# Reading the interface of a minibinder against an ImmA/IrrE metallo-endopeptidase

The target is an ImmA/IrrE family metallo-endopeptidase from Scatolibacter rhodanostii, possibly a single domain: MVELNTIFADMEAEKVSLFPYEVGEEKSVTLEMNNQYAIFLDTFRVKTVTETKWILAHELGHCATGCTHKVSSSLDLVEKHEYKANRWAIERYIPFEKLSVAIQEGYAEKWQLAEYFDMPESFIEKALNYYFVTKQRKLA

The starting design is a 65-residue minibinder: SIADKLEIASVVLSDEQPLSKLRLEFLKKMFDFIYKDIEESGEYEFLPTYDRLYKKYQERVKEAQ

This is the structural model for those sequences.
């Protein structure tokens, strides 16, 4: 199970600032300011604890990899940055060892793994694709 | 929703260690948004929960000073 306060502790360790805002924007973004990263959390995206964890884990991935977007970034660069941010978040919060244990304990479907980790199915799908399709890892 | 935002605040407040500046500033903004949401929606049934959590937040602010 991924806990929200673990993600908050990781943001503190990465020296990230967190700014919730309520201006009708539907995107969370990460910006670099004075050698420090800032996450802007759109309060319309703050629906559940589970979704908030995924949003913050993803944005923290941008901070940890140094892969932030500018408004004018190309689609190819954006896709590369999203891949790196997602990879970091997957490896940090769904490490392959814990994913393997969950599958061995009988949580073999995406919805079961989402319940096991308490993360959205969309994030679980990204993790499964990363480990088993992209990295071609095998269960022991 | 107001219930979701209250739940998030409750989870952040559940950490027994003194709260960092990052968490305290996040909570301050969240409680501001929650109160505005209650006022604008008229969903005053959330006020008792809001009051309880906001009091806990104020205690945690004093603990951090």
């Amino acid at each position: 199970m991924v806990e929200l306060n673990t993600i908050f502790a990781d943001m503190e360790a990465e020296k990230v600032s967190l700014f919730p805002y309520e201006v009708g924007e539907e995107k969370s973004v990460t910006l670099e300011m004075n050698n420090q990263y800032a996450i802007f959390l759109d309060t319309f995206r703050v629906k559940t604890v589970t979704e908030t964890k995924w949003i913050l884990a993803h944005e923290l991935g941008h901070c940890a990899t140094g892969c932030t977007h500018k408004v004018s970034s190309s689609l190819d660069l954006v896709e590369k940055h999203e891949y790196k941010a997602n990879r970091w978040a997957i490896e940090r919060y769904i490490p392959f060892e814990k994913l393997s244990v969950a599958i061995q304990e009988g949580y073999a479907e995406k919805w079961q793994l989402a319940e096991y980790f308490d993360m959205p199915e969309s994030f679980i799908e990204k993790a499964l694709n990363y480990y088993f399709v992209t990295k071609q890892r095998k269960l022991a | 929703s107001i219930a979701d935002k209250l739940e998030i605040a409750s989870v952040v407040l559940s950490d027994e260690q003194p709260l960092s500046k990052l968490r305290l500033e996040f909570l301050k903004k969240m409680f501001d948004f929650i109160y505005k949401d209650i006022e604008e929606s008229g969903e005053y049934e959330f006020l008792p929960t809001y009051d309880r959590l906001y009091k806990k937040y104020q205690e945690r602010v004093k603990e951090a000073q």

The site on the target includes helical residues (Leu4, Asn5, Phe8, Met11, Glu12, Val49, Thr52), a strand (Leu18 to Pro20) and loop residues (Val16, Thr43, Phe44, Val46 to Thr48). The binder meets it with two helices and the loop between them.

All structures and binding effects here are predicted by computer, and none is measured in a laboratory. Each variant is compared with the reference, the best design up to that point.

## 1. What do V11F, V12I and D15Q do together?

The variant is predicted to bind far worse. In the reference, the binder's Val11 and Val12, on helix 1, rest against target Leu4 and Phe8 respectively, while its loop residue Asp15 grazes target Asn5. The variant has no reliable placement on the target, and the three swaps cannot be judged separately. All are dropped.

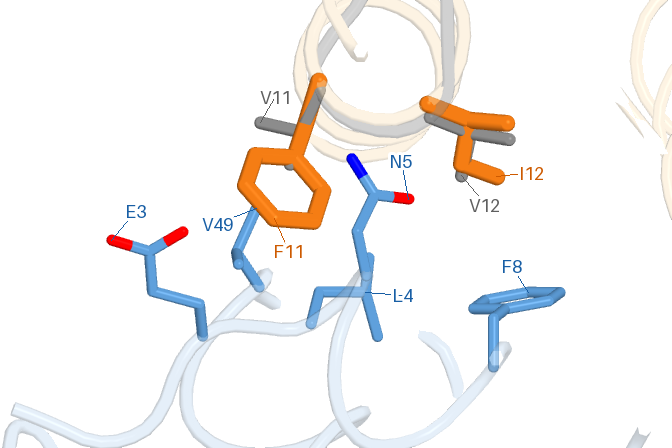
V11F and V12I overlaid on the reference pose near target Leu4, Asn5 and Phe8, with old side chains gray, new ones orange and target residues blue. In every panel, a dashed line is a polar contact in that particular model; the discussion ignores those that don't recur across predictions.

## 2. What does V12I do alone?

Predicted affinity stays about level. Isoleucine keeps valine's contact with target Phe8 and also reaches Leu4, and the binder's Arg23 gains a hydrogen bond to target Asn5. The extra carbon seems tolerated without being useful, so Val12 stays.

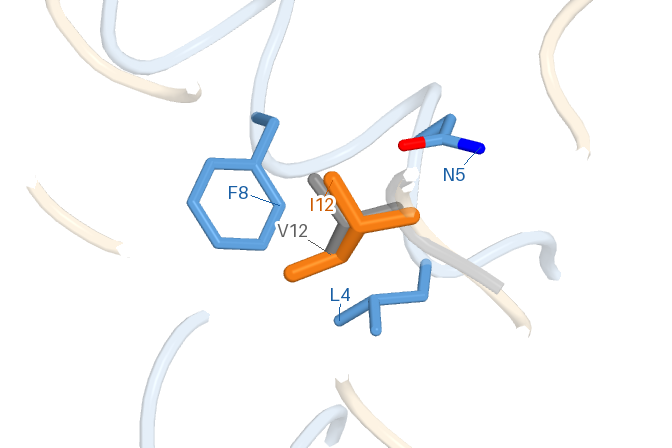
V12I beside target Leu4, Asn5 and Phe8.

## 3. How does K29L, on helix 2, affect binding?

It is predicted to boost binding. Both side chains lie against target Pro20, but leucine offers the nonpolar ring an uncharged, greasy partner, which probably suits it better. The binder's Arg23 also gains hydrogen bonds to target Asn5. This variant becomes the reference.

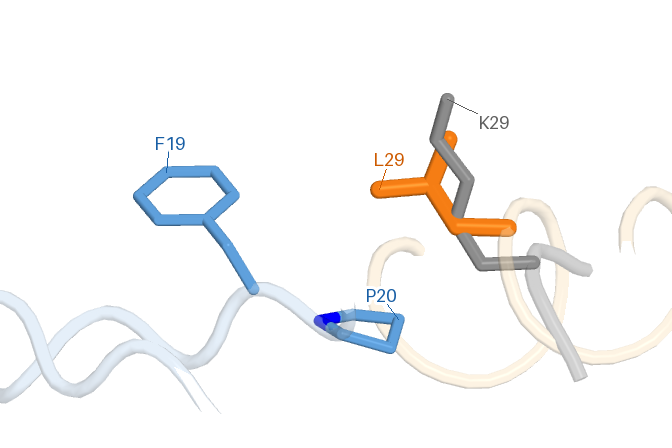
K29L next to target Phe19 and Pro20.

## 4. What follows from F26Y, on helix 2?

Predicted affinity rises. Tyrosine covers the same hydrophobic patch as phenylalanine: target Phe8, Leu18 and Pro20. Elsewhere, the binder's Ile8 picks up target Thr48, while its Arg23 loses the hydrogen bonds to Asn5. These contacts do not clearly explain the gain. Tyr26 is carried forward.

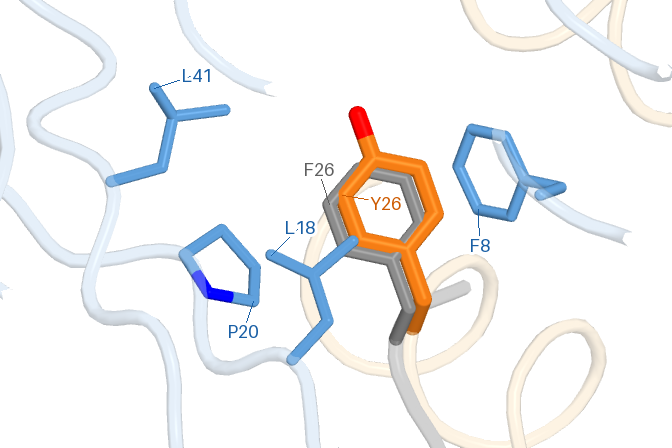
F26Y among target Phe8, Leu18, Pro20 and Leu41.

## 5. How does the combination of D4F, R23Q and Y26F fare?

It is predicted to bind better. On helix 1, the binder's Asp4 touches target Lys47 and Thr48, whereas Phe4 spreads across Val46 to Val49. On helix 2, Gln23 trades arginine's salt bridge with target Glu12 for a hydrogen bond to Asn5, still leaning on Phe8. Position 26 keeps its partners.

The broader nonpolar contact at position 4 may help, but this variant alone cannot assign credit. All three swaps enter the reference.

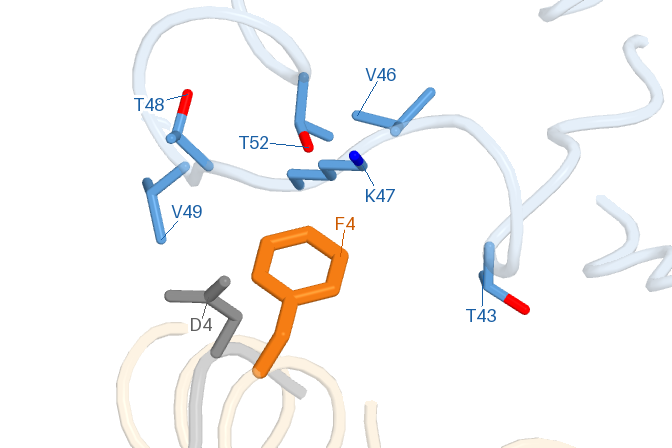
D4F beside target Val46, Lys47, Thr48 and Val49.

## 6. What happens with Q23H?

Predicted affinity falls sharply, and the model cannot dock the variant with confidence. The binder's Gln23 hydrogen-bonds to target Asn5 while lying against Phe8. Histidine can form hydrogen bonds too, but its rigid ring may lack the reach of glutamine or arginine. Gln23 remains.

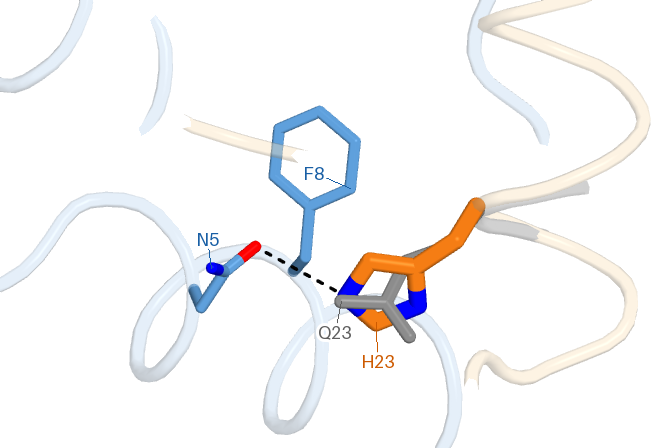
Q23H near target Asn5 and Phe8.

## 7. What is the effect of F33I, on helix 2?

Predicted affinity increases. The binder's Phe33 touches both target Pro20 and the charged Glu22, while isoleucine touches only Pro20. A compact side chain plausibly serves the proline without pressing a greasy ring against an acidic residue. Ile33 joins the reference.

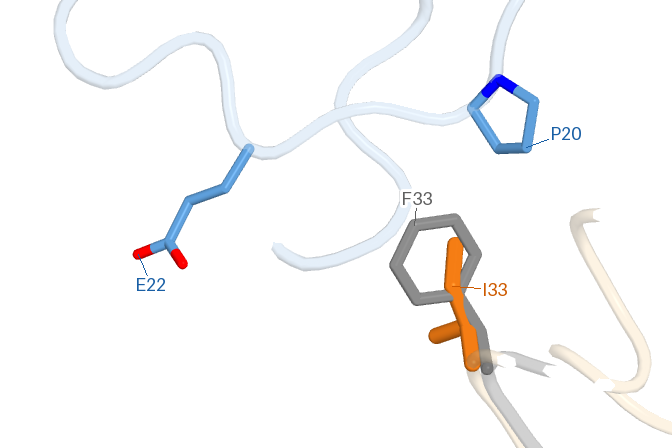
F33I alongside target Pro20 and Glu22.

## 8. Where does F26M lead?

The swap is predicted to diminish binding greatly, leaving no trustworthy pose. Methionine is hydrophobic, but its flexible chain probably cannot replace the flat ring that spans target Phe8, Leu18 and Pro20. The binder keeps Phe26.

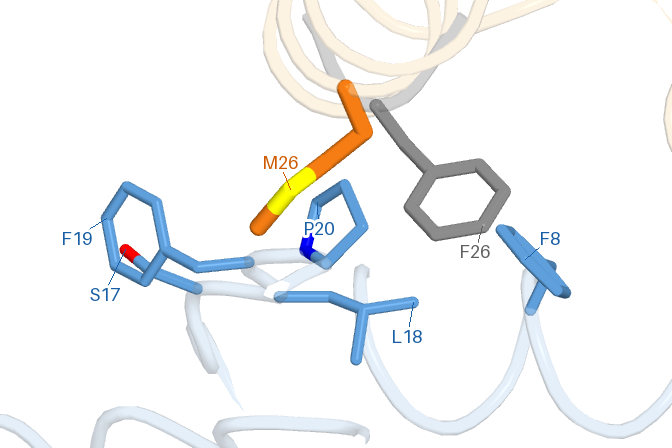
F26M overlaid on the reference pose, with target Phe8, Leu18 and Pro20.

## 9. How does Q23M compare?

This variant is predicted to bind much worse, and its position on the target is uncertain. Methionine has roughly glutamine's length but lacks the amide that bonds to target Asn5. Together with the histidine result, this suggests that the position needs both polarity and flexible reach. The reference stands.

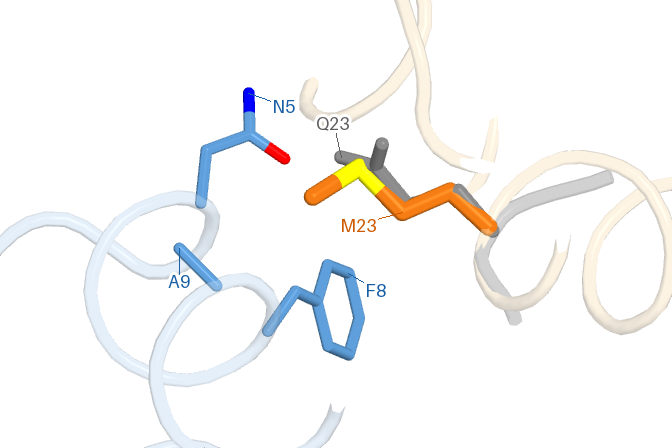
Q23M near target Asn5, Phe8 and Ala9.

## 10. What do K5G, D15Q and Q23F do together?

Predicted affinity decreases steeply, with no dependable pose. In the reference, the binder's Lys5 touches target Thr43, and its Asp15 and Gln23 both meet target Asn5. Glycine could loosen helix 1, and phenylalanine cannot supply glutamine's hydrogen bond, but no single swap can be blamed. None is kept.

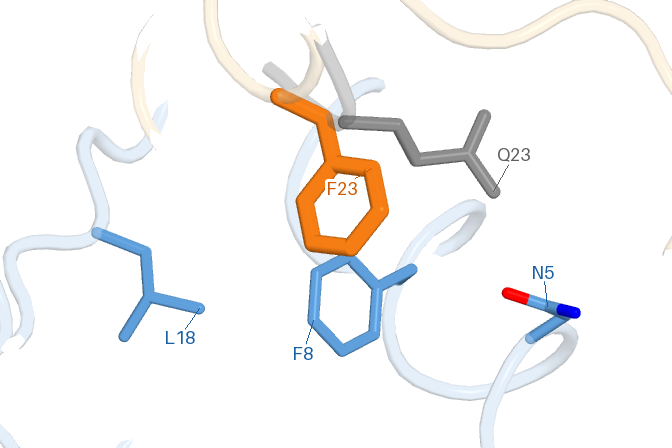
Q23F overlaid on the reference pose, with target Asn5, Phe8 and Leu18.

## 11. What comes of V11E, on helix 1?

Predicted binding is essentially unchanged. Like valine, glutamate touches target Leu4 and keeps a backbone hydrogen bond to Asn5, though it brings a negative charge close to target Glu3. That bond needs no particular side chain, which may explain some of the tolerance. Val11 is retained.

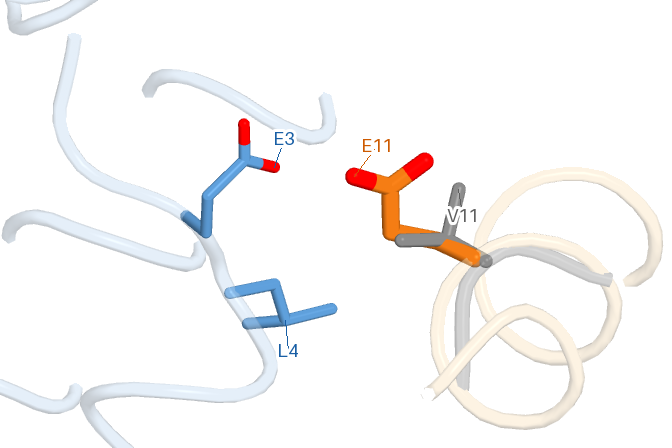
V11E beside target Glu3 and Leu4.

## 12. What does L22Y, on helix 2, change?

The variant is predicted to bind far worse. The binder's Leu22 nestles among target Phe8, Met11, Glu12 and Leu18. Tyrosine keeps these neighbours, adds Val16 and hydrogen-bonds to the backbone of Val16 and Leu18.

However, the backbone hydrogen bond to target Glu12 disappears, the binder's Ser20 leaves Glu12, and its Gln23 leaves Phe8. The larger ring may be buying new contacts at the expense of the surrounding fit. Leu22 stays.

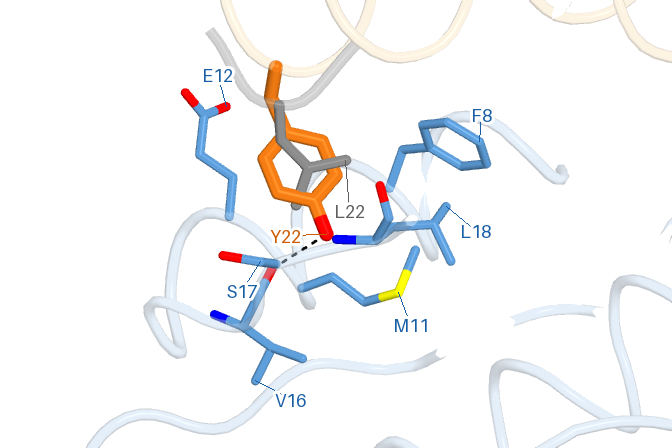
L22Y among target Phe8, Met11, Glu12, Val16 and Leu18.

## 13. What happens with F4D?

Predicted affinity drops a long way. Contact with the whole stretch from target Val46 to Val49 shrinks to Lys47 alone. The binder's Ile8 also loses target Thr52, and its Asp37 comes near the like-charged target Glu22.

Because this reverses just one swap from variant 5, it supports a real contribution from Phe4 in the model. Nonpolar coverage appears to matter more here than an acid beside a lysine. Phe4 is kept.

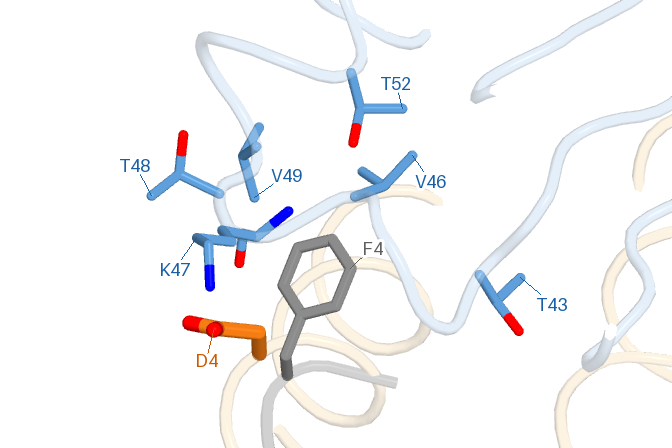
F4D beside target Val46, Lys47, Thr48, Val49 and Thr52.

## 14. How does F26L fare?

It is predicted to diminish binding severely, and no convincing complex emerges. Leucine, like methionine, is greasy but has no broad face to lay across target Phe8, Leu18 and Pro20. Shape seems to count as well as hydrophobicity, and Phe26 remains.

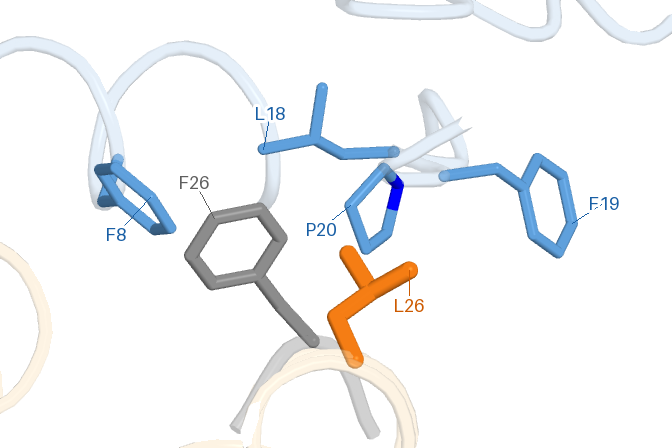
F26L overlaid on the reference pose, with target Phe8, Leu18 and Pro20.

## 15. What is the effect of M30K, on helix 2?

Predicted affinity falls heavily, and the variant cannot be placed with confidence. The binder's Met30 sits against target Pro20 and Thr43. Lysine would put a charge between these uncharged residues, probably at a high cost in lost contact with water. The swap is discarded.

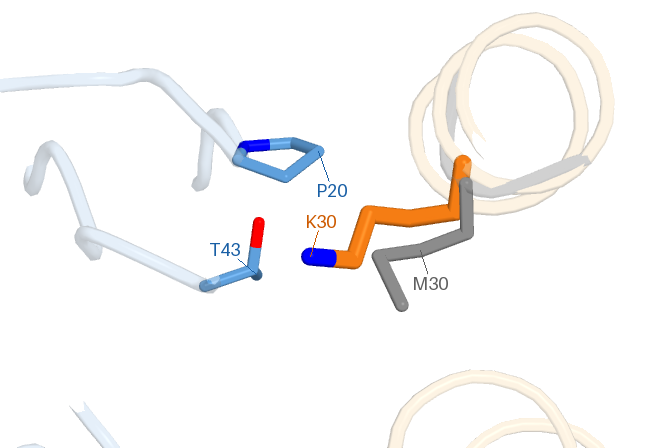
M30K overlaid on the reference pose, with target Pro20 and Thr43.

## 16. What do L22M, F26H and L29Q do together?

The variant is predicted to bind much worse and finds no reliable pose. In the reference, these three helix 2 residues cover the target from Phe8 and Met11 across to Leu18 and Pro20. Histidine and glutamine make that binder face more polar, a plausible liability, but the individual effects are unresolved. The reference is unchanged.

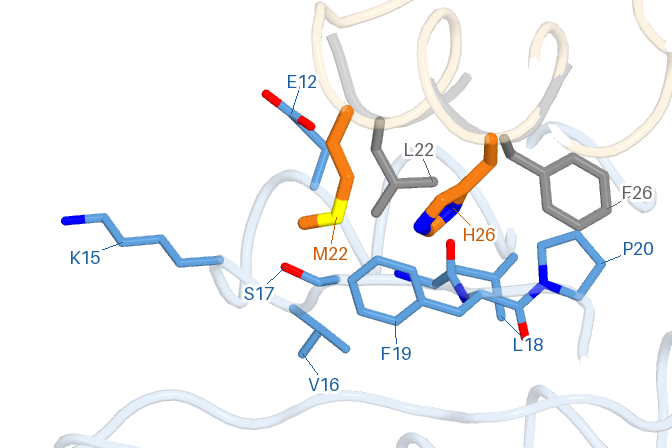
F26H and L22M overlaid on the reference pose, with target Glu12, Leu18 and Pro20.

## 17. What follows from K5Q, on helix 1?

Predicted affinity barely moves. Lysine rests against target Thr43, whereas glutamine hydrogen-bonds to it, and the binder's Asp37 gains contact with target Phe44. The new bond may merely replace one to water. Lys5 stays.

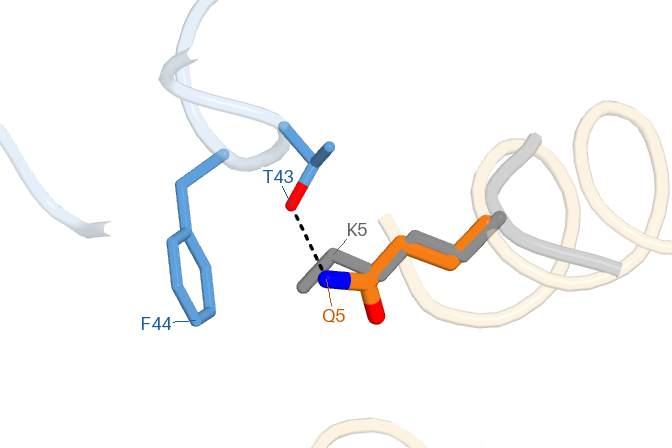
K5Q near target Thr43 and Phe44.

## What the predictions favor

The best design overall is variant 7, carrying D4F, R23Q, K29L and F33I: SIAFKLEIASVVLSDEQPLSKLQLEFLKLMFDIIYKDIEESGEYEFLPTYDRLYKKYQERVKEAQ

It is predicted to bind far better than the starting design, with a confidently modelled interface.

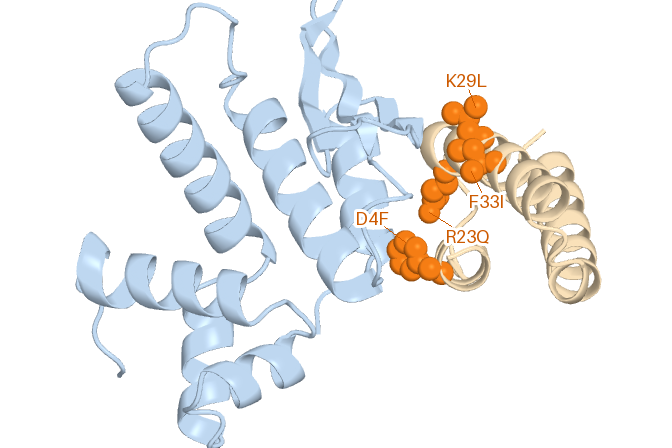
The final complex, with the target pale blue, the binder pale orange and side chains that differ from the start as orange spheres.

The predictions favor a largely nonpolar face on the binder's helix 2. Position 26 does best with a six-membered aromatic ring, phenylalanine or tyrosine, over target Phe8, Leu18 and Pro20. The binder's Leu22 fits beside target Met11 and Glu12, while its Leu29, Met30 and Ile33 gather around target Pro20. Position 23 appears to need a flexible polar side chain, such as glutamine reaching target Asn5.

On helix 1, the predictions favor phenylalanine at position 4, covering target Val46 to Val49. Binder positions 5, 11 and 12 each accept an alternative with little predicted effect.

The choices to avoid, on these predictions, are aspartate at binder position 4, tyrosine at 22, histidine or methionine at 23, leucine or methionine at 26, and lysine at 29 or 30. Well-fitted side chains appear to serve this target better than extra contacts alone.